# Tuning a minibinder against the RCK domain of TrkA

The target is the C-terminal RCK domain of the Trk system potassium uptake protein TrkA from Halomonas elongata.

Target sequence: VNVHSLRRGAAEAIEAIAHGDTQSSKVVGRAIGDIDLPSGTTIGAVVRGKEVLIAHDDVVVESGDHVILFVIDKRRIRDVERLFQV

Starting minibinder sequence: SEEEEEKRLLRSSLKNFGKLFGLSEEEIEEIDNLSLDELISILKDYGGAMEIFLKIMVRYVEESGDESEELKEFIKEAKKQTKEVSKVLANQ

The two are predicted to dock like this:
Amino acid sequence: VNVHSLRRGAAEAIEAIAHGDTQSSKVVGRAIGDIDLPSGTTIGAVVRGKEVLIAHDDVVVESGDHVILFVIDKRRIRDVERLFQV
Amino acid sequence: SEEEEEKRLLRSSLKNFGKLFGLSEEEIEEIDNLSLDELISILKDYGGAMEIFLKIMVRYVEESGDESEELKEFIKEAKKQTKEVSKVLANQ
């Protein structure tokens, strides 16, 4: 990876909702550290009902969670959206 | 020199933001090779993303009504670092 990837990304924070169950979802039932995130993407927080959880690697995503992500390359936003689709 | 001290601060800050944003060790190492102008450009971009993230977080914290000490400290520290970077960027 080179300087282009650091300079050329339009960094953003986005919110995605986890749907489904462990069979239908690529994220539900997985610890954050085990999720295969698109390049340049990381989870910063998980909102679960009335709790806001800092995204430690051992936090397990549950159905209905609102996941707040950093995306350093806006071109990956669609890949994030697909990851969270069932 | 003052420019070199500013460069060291911006480099350190970009490494901290980059780690939080999930940059690889290779990407973190490449930060050492960036010019002052490059550091400024990337930090403006990453700082903007951090501001958006903090706005979302604060909104949910206000809606929840129950805050953990860990969450409070995270938000406080993130706001502090963002403010420090902004001061240096304003001098450019």

Every structure and every change in binding described here is a computational prediction, unconfirmed by experiment.

## Helix 1 and the target's F70

Trial 1 makes the mutation F21M in helix 1 of the binder, where F21 rests against the target's F70 and I72. The change is predicted to improve binding. M21 keeps the contact with F70, loses I72, and forms a hydrogen bond from its backbone to the target's T42. A flexible methionine may let the backbone settle closer than a rigid ring allows. This variant becomes the baseline, the best design so far, on which the next trial is built.

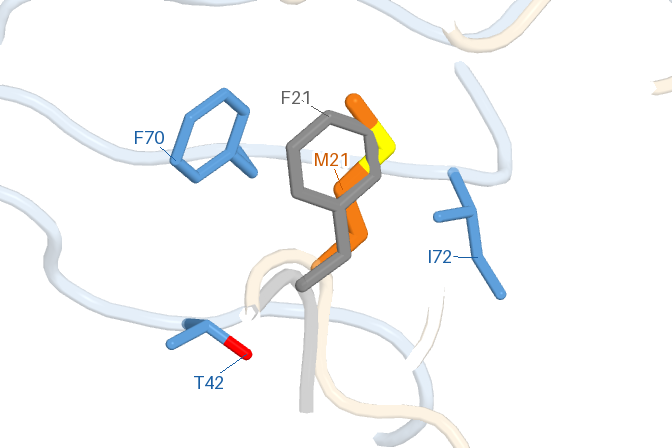
F21M beside the target's T42, F70 and I72, with the old side chain in gray, the new one in orange and target residues in blue. Only one of the repeated predictions is pictured each time, with dashes for its possible hydrogen bonds; the text follows the consensus of the predictions, so the two can differ.

## Helix 3 and the binder's loops

Trial 2 combines L23A and A49I. The binder's loop residue L23 touches the target's L6, while A49, in helix 3, lies against the target's A11 and E12. The variant is a far poorer predicted binder, and the model cannot place it reliably on the target. A branched isoleucine may not fit where alanine sits, though the shortened side chain at 23 could also be responsible.

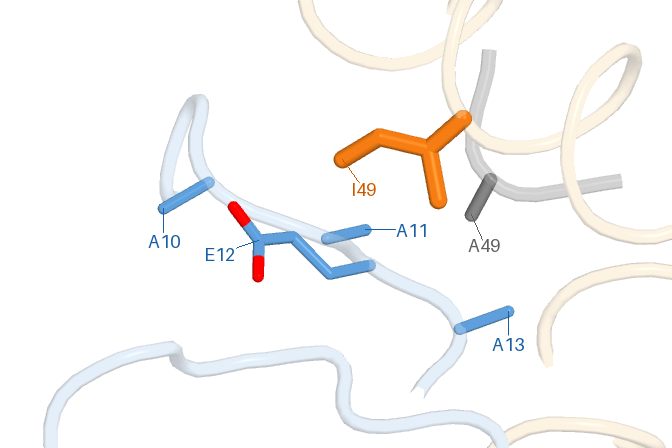
A49I, overlaid on the baseline's pose, near the target's A10, A11, E12 and A13.

Trial 3 tests S68N, at a binder loop position that makes no consistent contact with the target. It underperforms badly in silico, leaving the binding geometry uncertain. The contacts do not explain this, although serine might help shape the turn into helix 4.

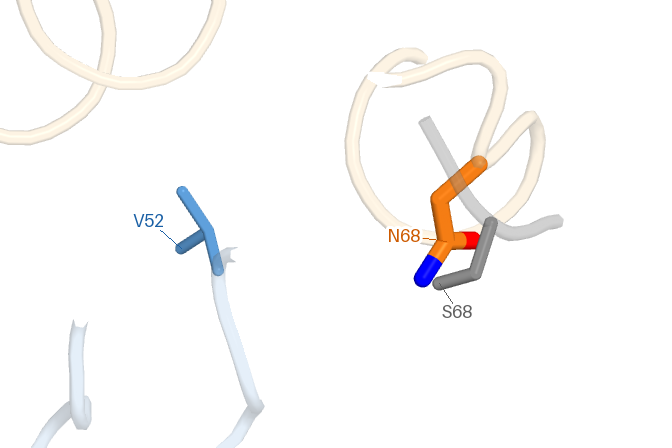
S68N, shown with the target's V52.

## Helices 3 and 4 along the target's strands

Trial 4 introduces E70K and F74Y in helix 4. The binder's E70 leans on the target's I54 and H56 and hydrogen-bonds to that histidine, while F74 also meets I54. The pair is predicted to impair binding severely, and no dependable complex emerges. Lysine cannot accept a hydrogen bond as glutamate can, which makes E70K a plausible cause, but this trial cannot separate the two mutations.

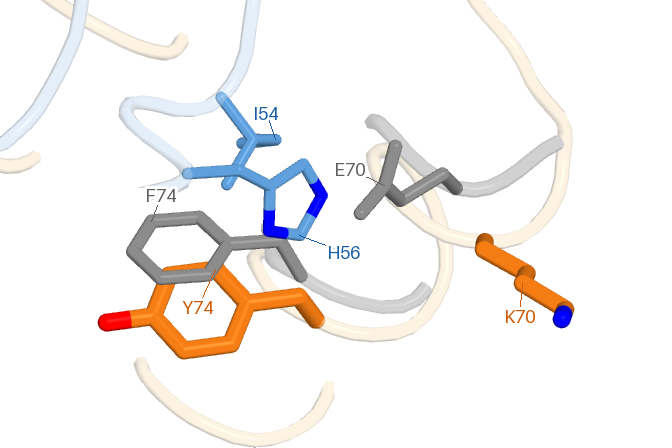
E70K and F74Y, overlaid on the baseline's pose, by the target's I54 and H56.

Trial 5 pairs D45E with E63V, both in helix 3. The binder's D45 hydrogen-bonds to the target's backbone at G9, A10 and A11, whereas E63 has no regular partner on the target. Predicted binding is much weaker, with no trustworthy placement. Glutamate keeps the charge but adds a methylene, which could push the carboxylate out of register with the target's loop. Valine, a poor helix former, may add to the cost.

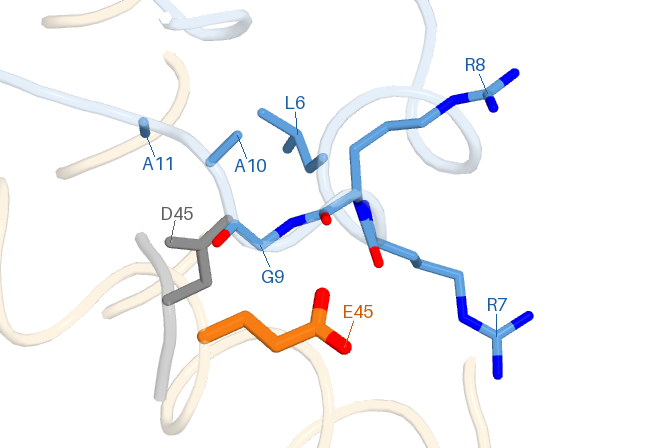
D45E alongside the target's L6 through A11.

In trial 6, the mutations are L20F in helix 1 and L71M in helix 4. L20 only grazes the target's T42 and F70, and L71 nestles against the target's V52 and I54. This variant is predicted to bind more weakly. M71 keeps the same partners, while F20 has no lasting contact despite its larger size. The ring may fit poorly, or methionine may fill its site less snugly than leucine.

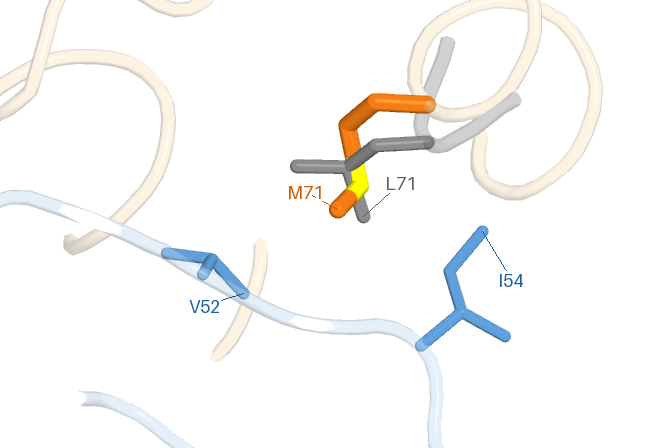
L71M next to the target's V52 and I54.

Trial 7 brings together E26R in helix 2 and M57F in helix 3. The binder's E26 touches the target's V1, and M57 reaches the target's A45 and V52. The result is a much poorer predicted binder whose position on the target is unresolved. A rigid ring at 57 could crowd this small hydrophobic site, but the charge reversal at 26 cannot be ruled out.

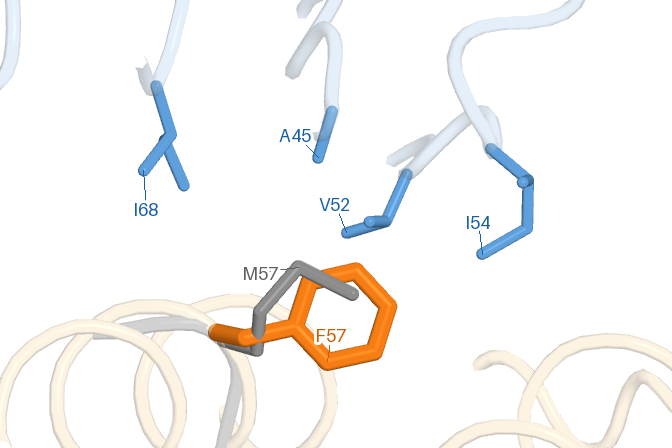
M57F among the target's A45, V52, I54 and I68.

Trial 8 swaps isomers with I56L and L71I. The binder's I56 sits against the target's I68, and L71 against the target's V52 and I54. Together, the mutations are predicted to impair binding sharply, and the model finds no convincing arrangement. Size and hydrophobicity are unchanged, so the position of the side-chain branch probably matters at one or both sites.

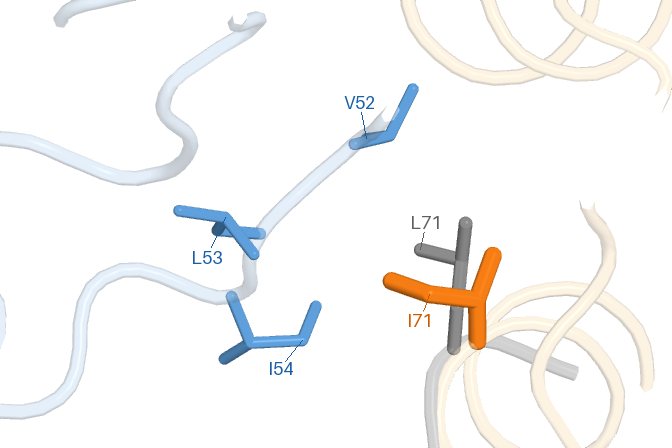
L71I with the target's V52, L53 and I54.

## Helix 3 and the rim at the target's I54 and H56

Trial 9 combines K44G with F74Y. K44, in helix 3, has no steady partner on the target, and F74 lies against the target's I54. The variant outperforms the baseline in silico and replaces it, carrying both mutations forward. Y74 still meets I54, and G44 stays out of contact. Elsewhere, the binder's E26, L34 and I42 lose their contacts with the target's V1, V3 and L6, respectively, so these appear dispensable. The contacts do not explain the gain, and neither mutation can take the credit alone. Tyrosine is tolerated at 74 here, which casts more suspicion on E70K in trial 4.

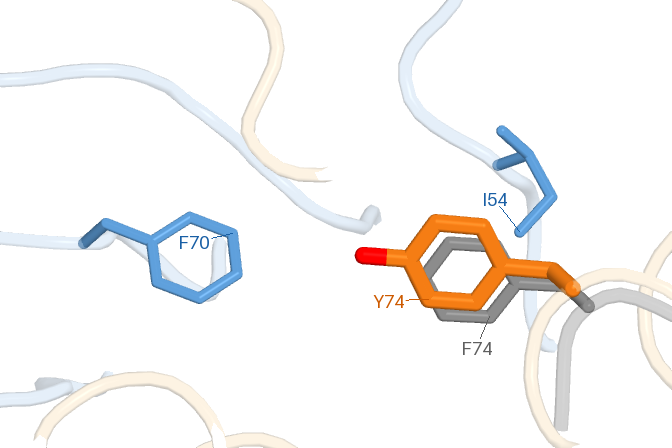
F74Y near the target's I54 and F70.

Trial 10 tries I52W and E70P. The binder's I52, in helix 3, touches the target's A13, while E70 contacts the target's I54 and hydrogen-bonds to H56. The variant is predicted to bind far more weakly and cannot be positioned with confidence. Tryptophan may be too bulky opposite A13, and proline both removes the carboxylate and could distort helix 4.

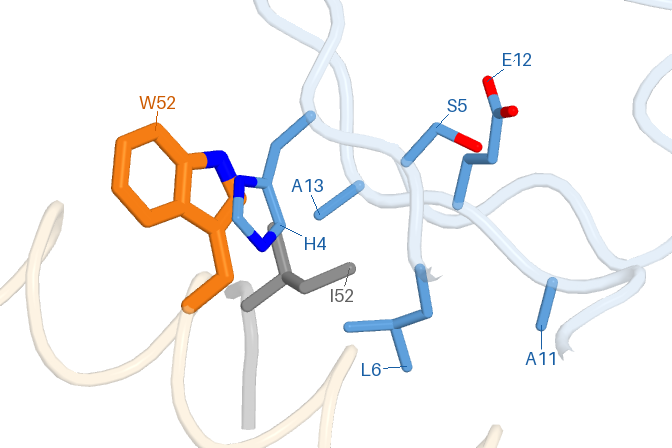
I52W with the target's H4, S5, L6, A11, E12 and A13.

Trial 11 makes G48A and E70G. G48, in helix 3, does not engage the target, whereas E70 again holds the target's I54 and H56. This design underperforms by a wide margin in silico. A48 gains no contact, and G70 only brushes I54, with the hydrogen bond to H56 gone. Lysine, proline and glycine at 70 all accompany large predicted losses, which suggests that glutamate matters, although each comes with a second mutation.

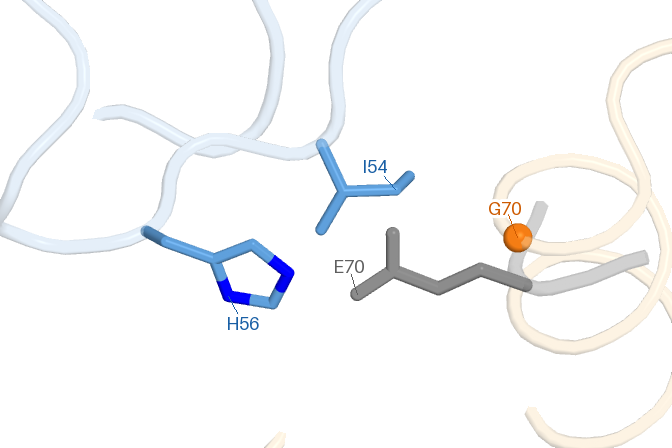
E70G beside the target's I54 and H56.

The mutations in trial 12 are E51D and Y74V. E51, in helix 3, makes no sustained contact, and Y74 covers the target's I54. They are predicted to impair binding greatly. D51 remains off the interface and V74 still reaches I54, but the binder's L71 loses its contact with that residue. New contacts from the binder's M21 to the target's I72, and from its Y46 to the target's A11, apparently do not compensate. An aromatic ring may support this hydrophobic cluster better than valine, and both new residues are also weaker helix formers.

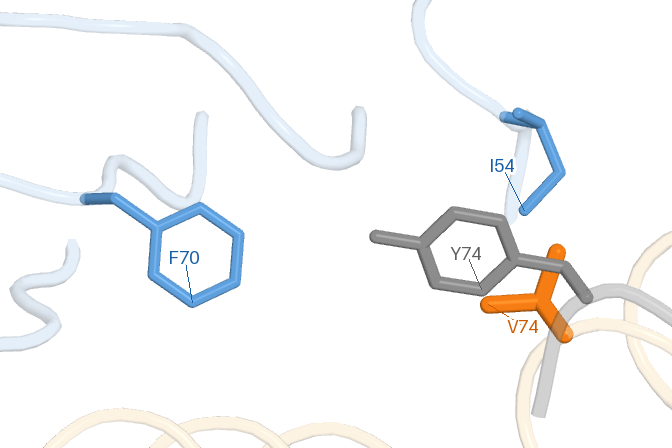
Y74V near the target's I54 and F70.

## The binder's loops and the contact face of helix 3

Trial 13 pairs L23R with M57L. In the current baseline, loop residue L23 just skims the target's T42, and M57 contacts the target's A45 and V52. The variant is predicted to bind more tightly and becomes the baseline, with both mutations retained. R23 now reaches the target's G40, while L57 keeps V52 and gives up A45. Arginine's long, polar side chain may suit the exposed backbone of the target's loop, although leucine at 57 could equally contribute.

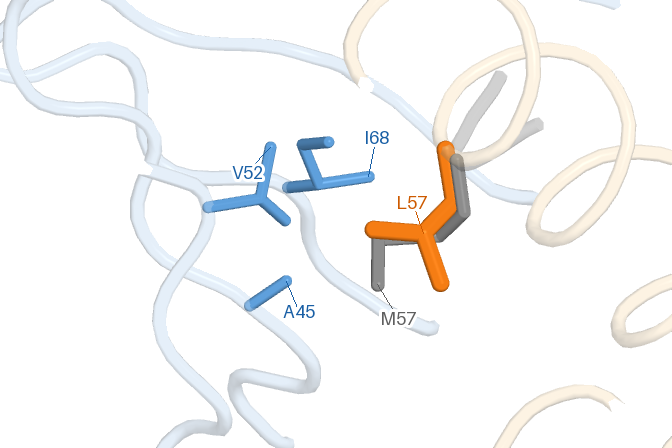
M57L among the target's A45, V52 and I68.

Trial 14 tests D66K alone, at a binder loop position with no persistent target contact. Predicted binding is essentially unchanged, so the baseline stands. K66 forms a salt bridge with the target's E51, and the binder's Y60 shifts from the target's I68 to V52. An exposed salt bridge often adds little, because water already solvates both charges well, and that may be the case here.

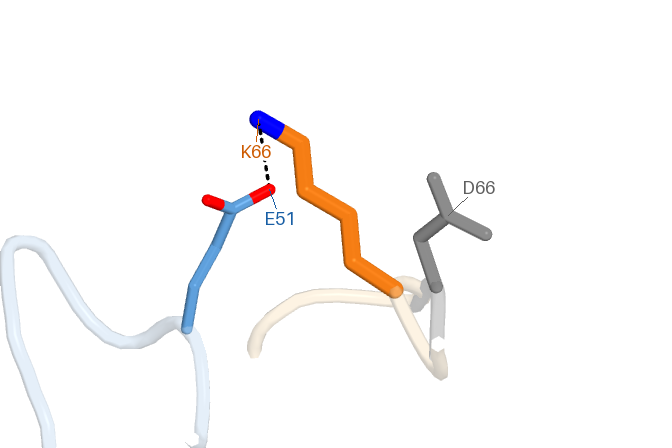
D66K with the target's E51.

Trial 15 combines Y46W with D66K. The binder's Y46, in helix 3, rests on the target's I72, and D66 is not engaged. This is a better predicted binder, and both mutations enter the baseline. W46 stays on I72, while K66 now makes no reliable contact. The binder's D45 gains a hydrogen bond to the backbone of the target's A10, its L57 leaves the target's V52, and its Y60 again trades I68 for V52. Because D66K alone makes little difference on the same baseline, Y46W is the likelier source of the gain, perhaps because its larger ring covers I72 more fully.

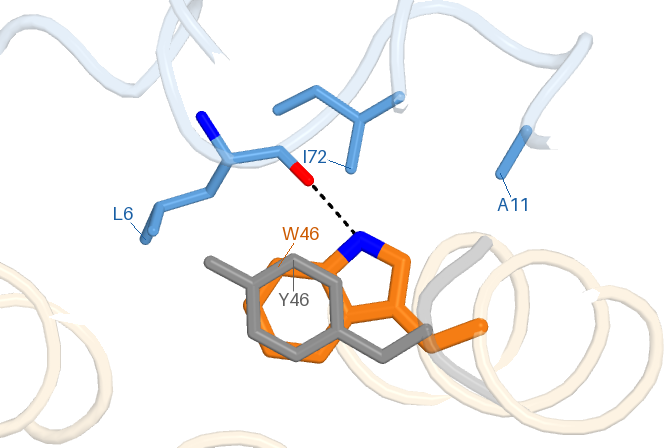
Y46W near the target's L6, A11 and I72.

Trial 16 introduces E30Q and A49E. E30, in helix 2, has no regular contact, and A49 sits close against the target's A11 and E12. The variant is predicted to bind much more weakly, and its placement is uncertain, so the baseline is kept. Glutamate at 49 would add bulk and a negative charge beside E12. Together with trial 2, this suggests that the position has little spare room, though neither trial isolates it.

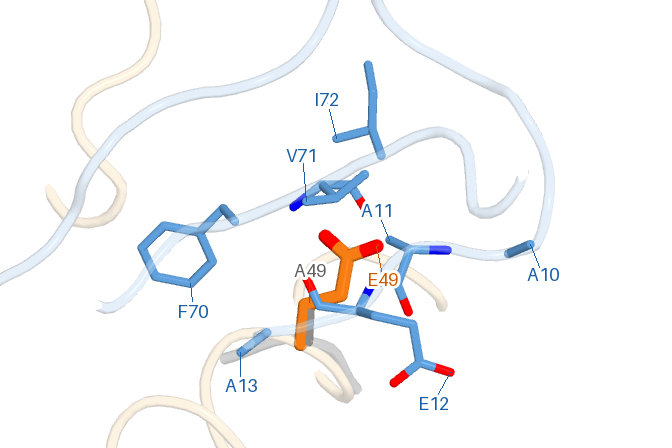
A49E, overlaid on the baseline's pose, by the target's A10 through A13 and F70 through I72.

## What the target asks of a binder

The best design is the one from trial 15, which carries F21M, L23R, K44G, Y46W, M57L, D66K and F74Y. It is a far better predicted binder than the starting design, and its interface is modelled with confidence.

Final sequence: SEEEEEKRLLRSSLKNFGKLMGRSEEEIEEIDNLSLDELISILGDWGGAMEIFLKILVRYVEESGKESEELKEYIKEAKKQTKEVSKVLANQ

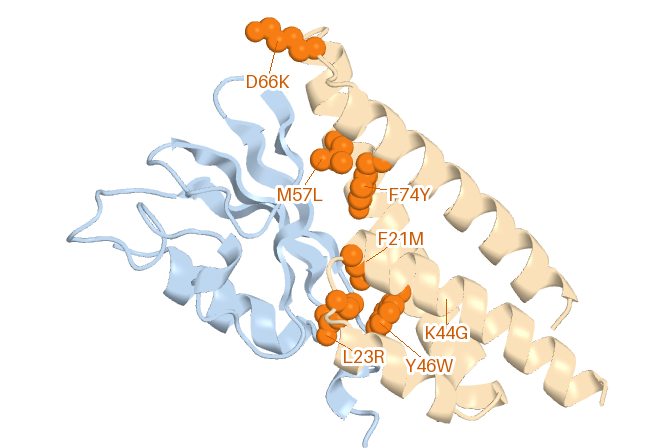
The final complex, with the target in pale blue, the binder in pale orange and the side chains that differ from the start as orange spheres.

The predictions favor a closely fitted hydrophobic face across the target's strands. The binder's M21, M50 and F53 gather on the target's F70, with F53 also spanning G44, A45 and I68. The binder's I52 and I56 meet the target's A13 and I68, respectively. A large aromatic at binder position 46 suits the target's I72, while leucine at 71 and an aromatic at 74 suit the patch around the target's I54.

Around this face, the predictions favor precisely placed polar groups. The binder's D45 hydrogen-bonds to the target's backbone from G9 to A11, and its E70 to the target's H56. The binder's Y60 bonds to the target's E15 and H66, its R23 and S64 to the backbone of the target's G40 and K50, and its M21 backbone to the target's T42. Of these, Y60 and S64 are never mutated, so their role is inferred from structure alone.

The changes to avoid, judging mostly from paired mutations, are added bulk at binder positions 49, 52 and 57, a longer acid at 45, loss of glutamate at 70 or of the ring at 74, and reshaped aliphatic side chains at 56 and 71. Serine at 68 is best kept even though it makes no steady contact, and an exposed salt bridge from position 66 offers no clear predicted gain on its own.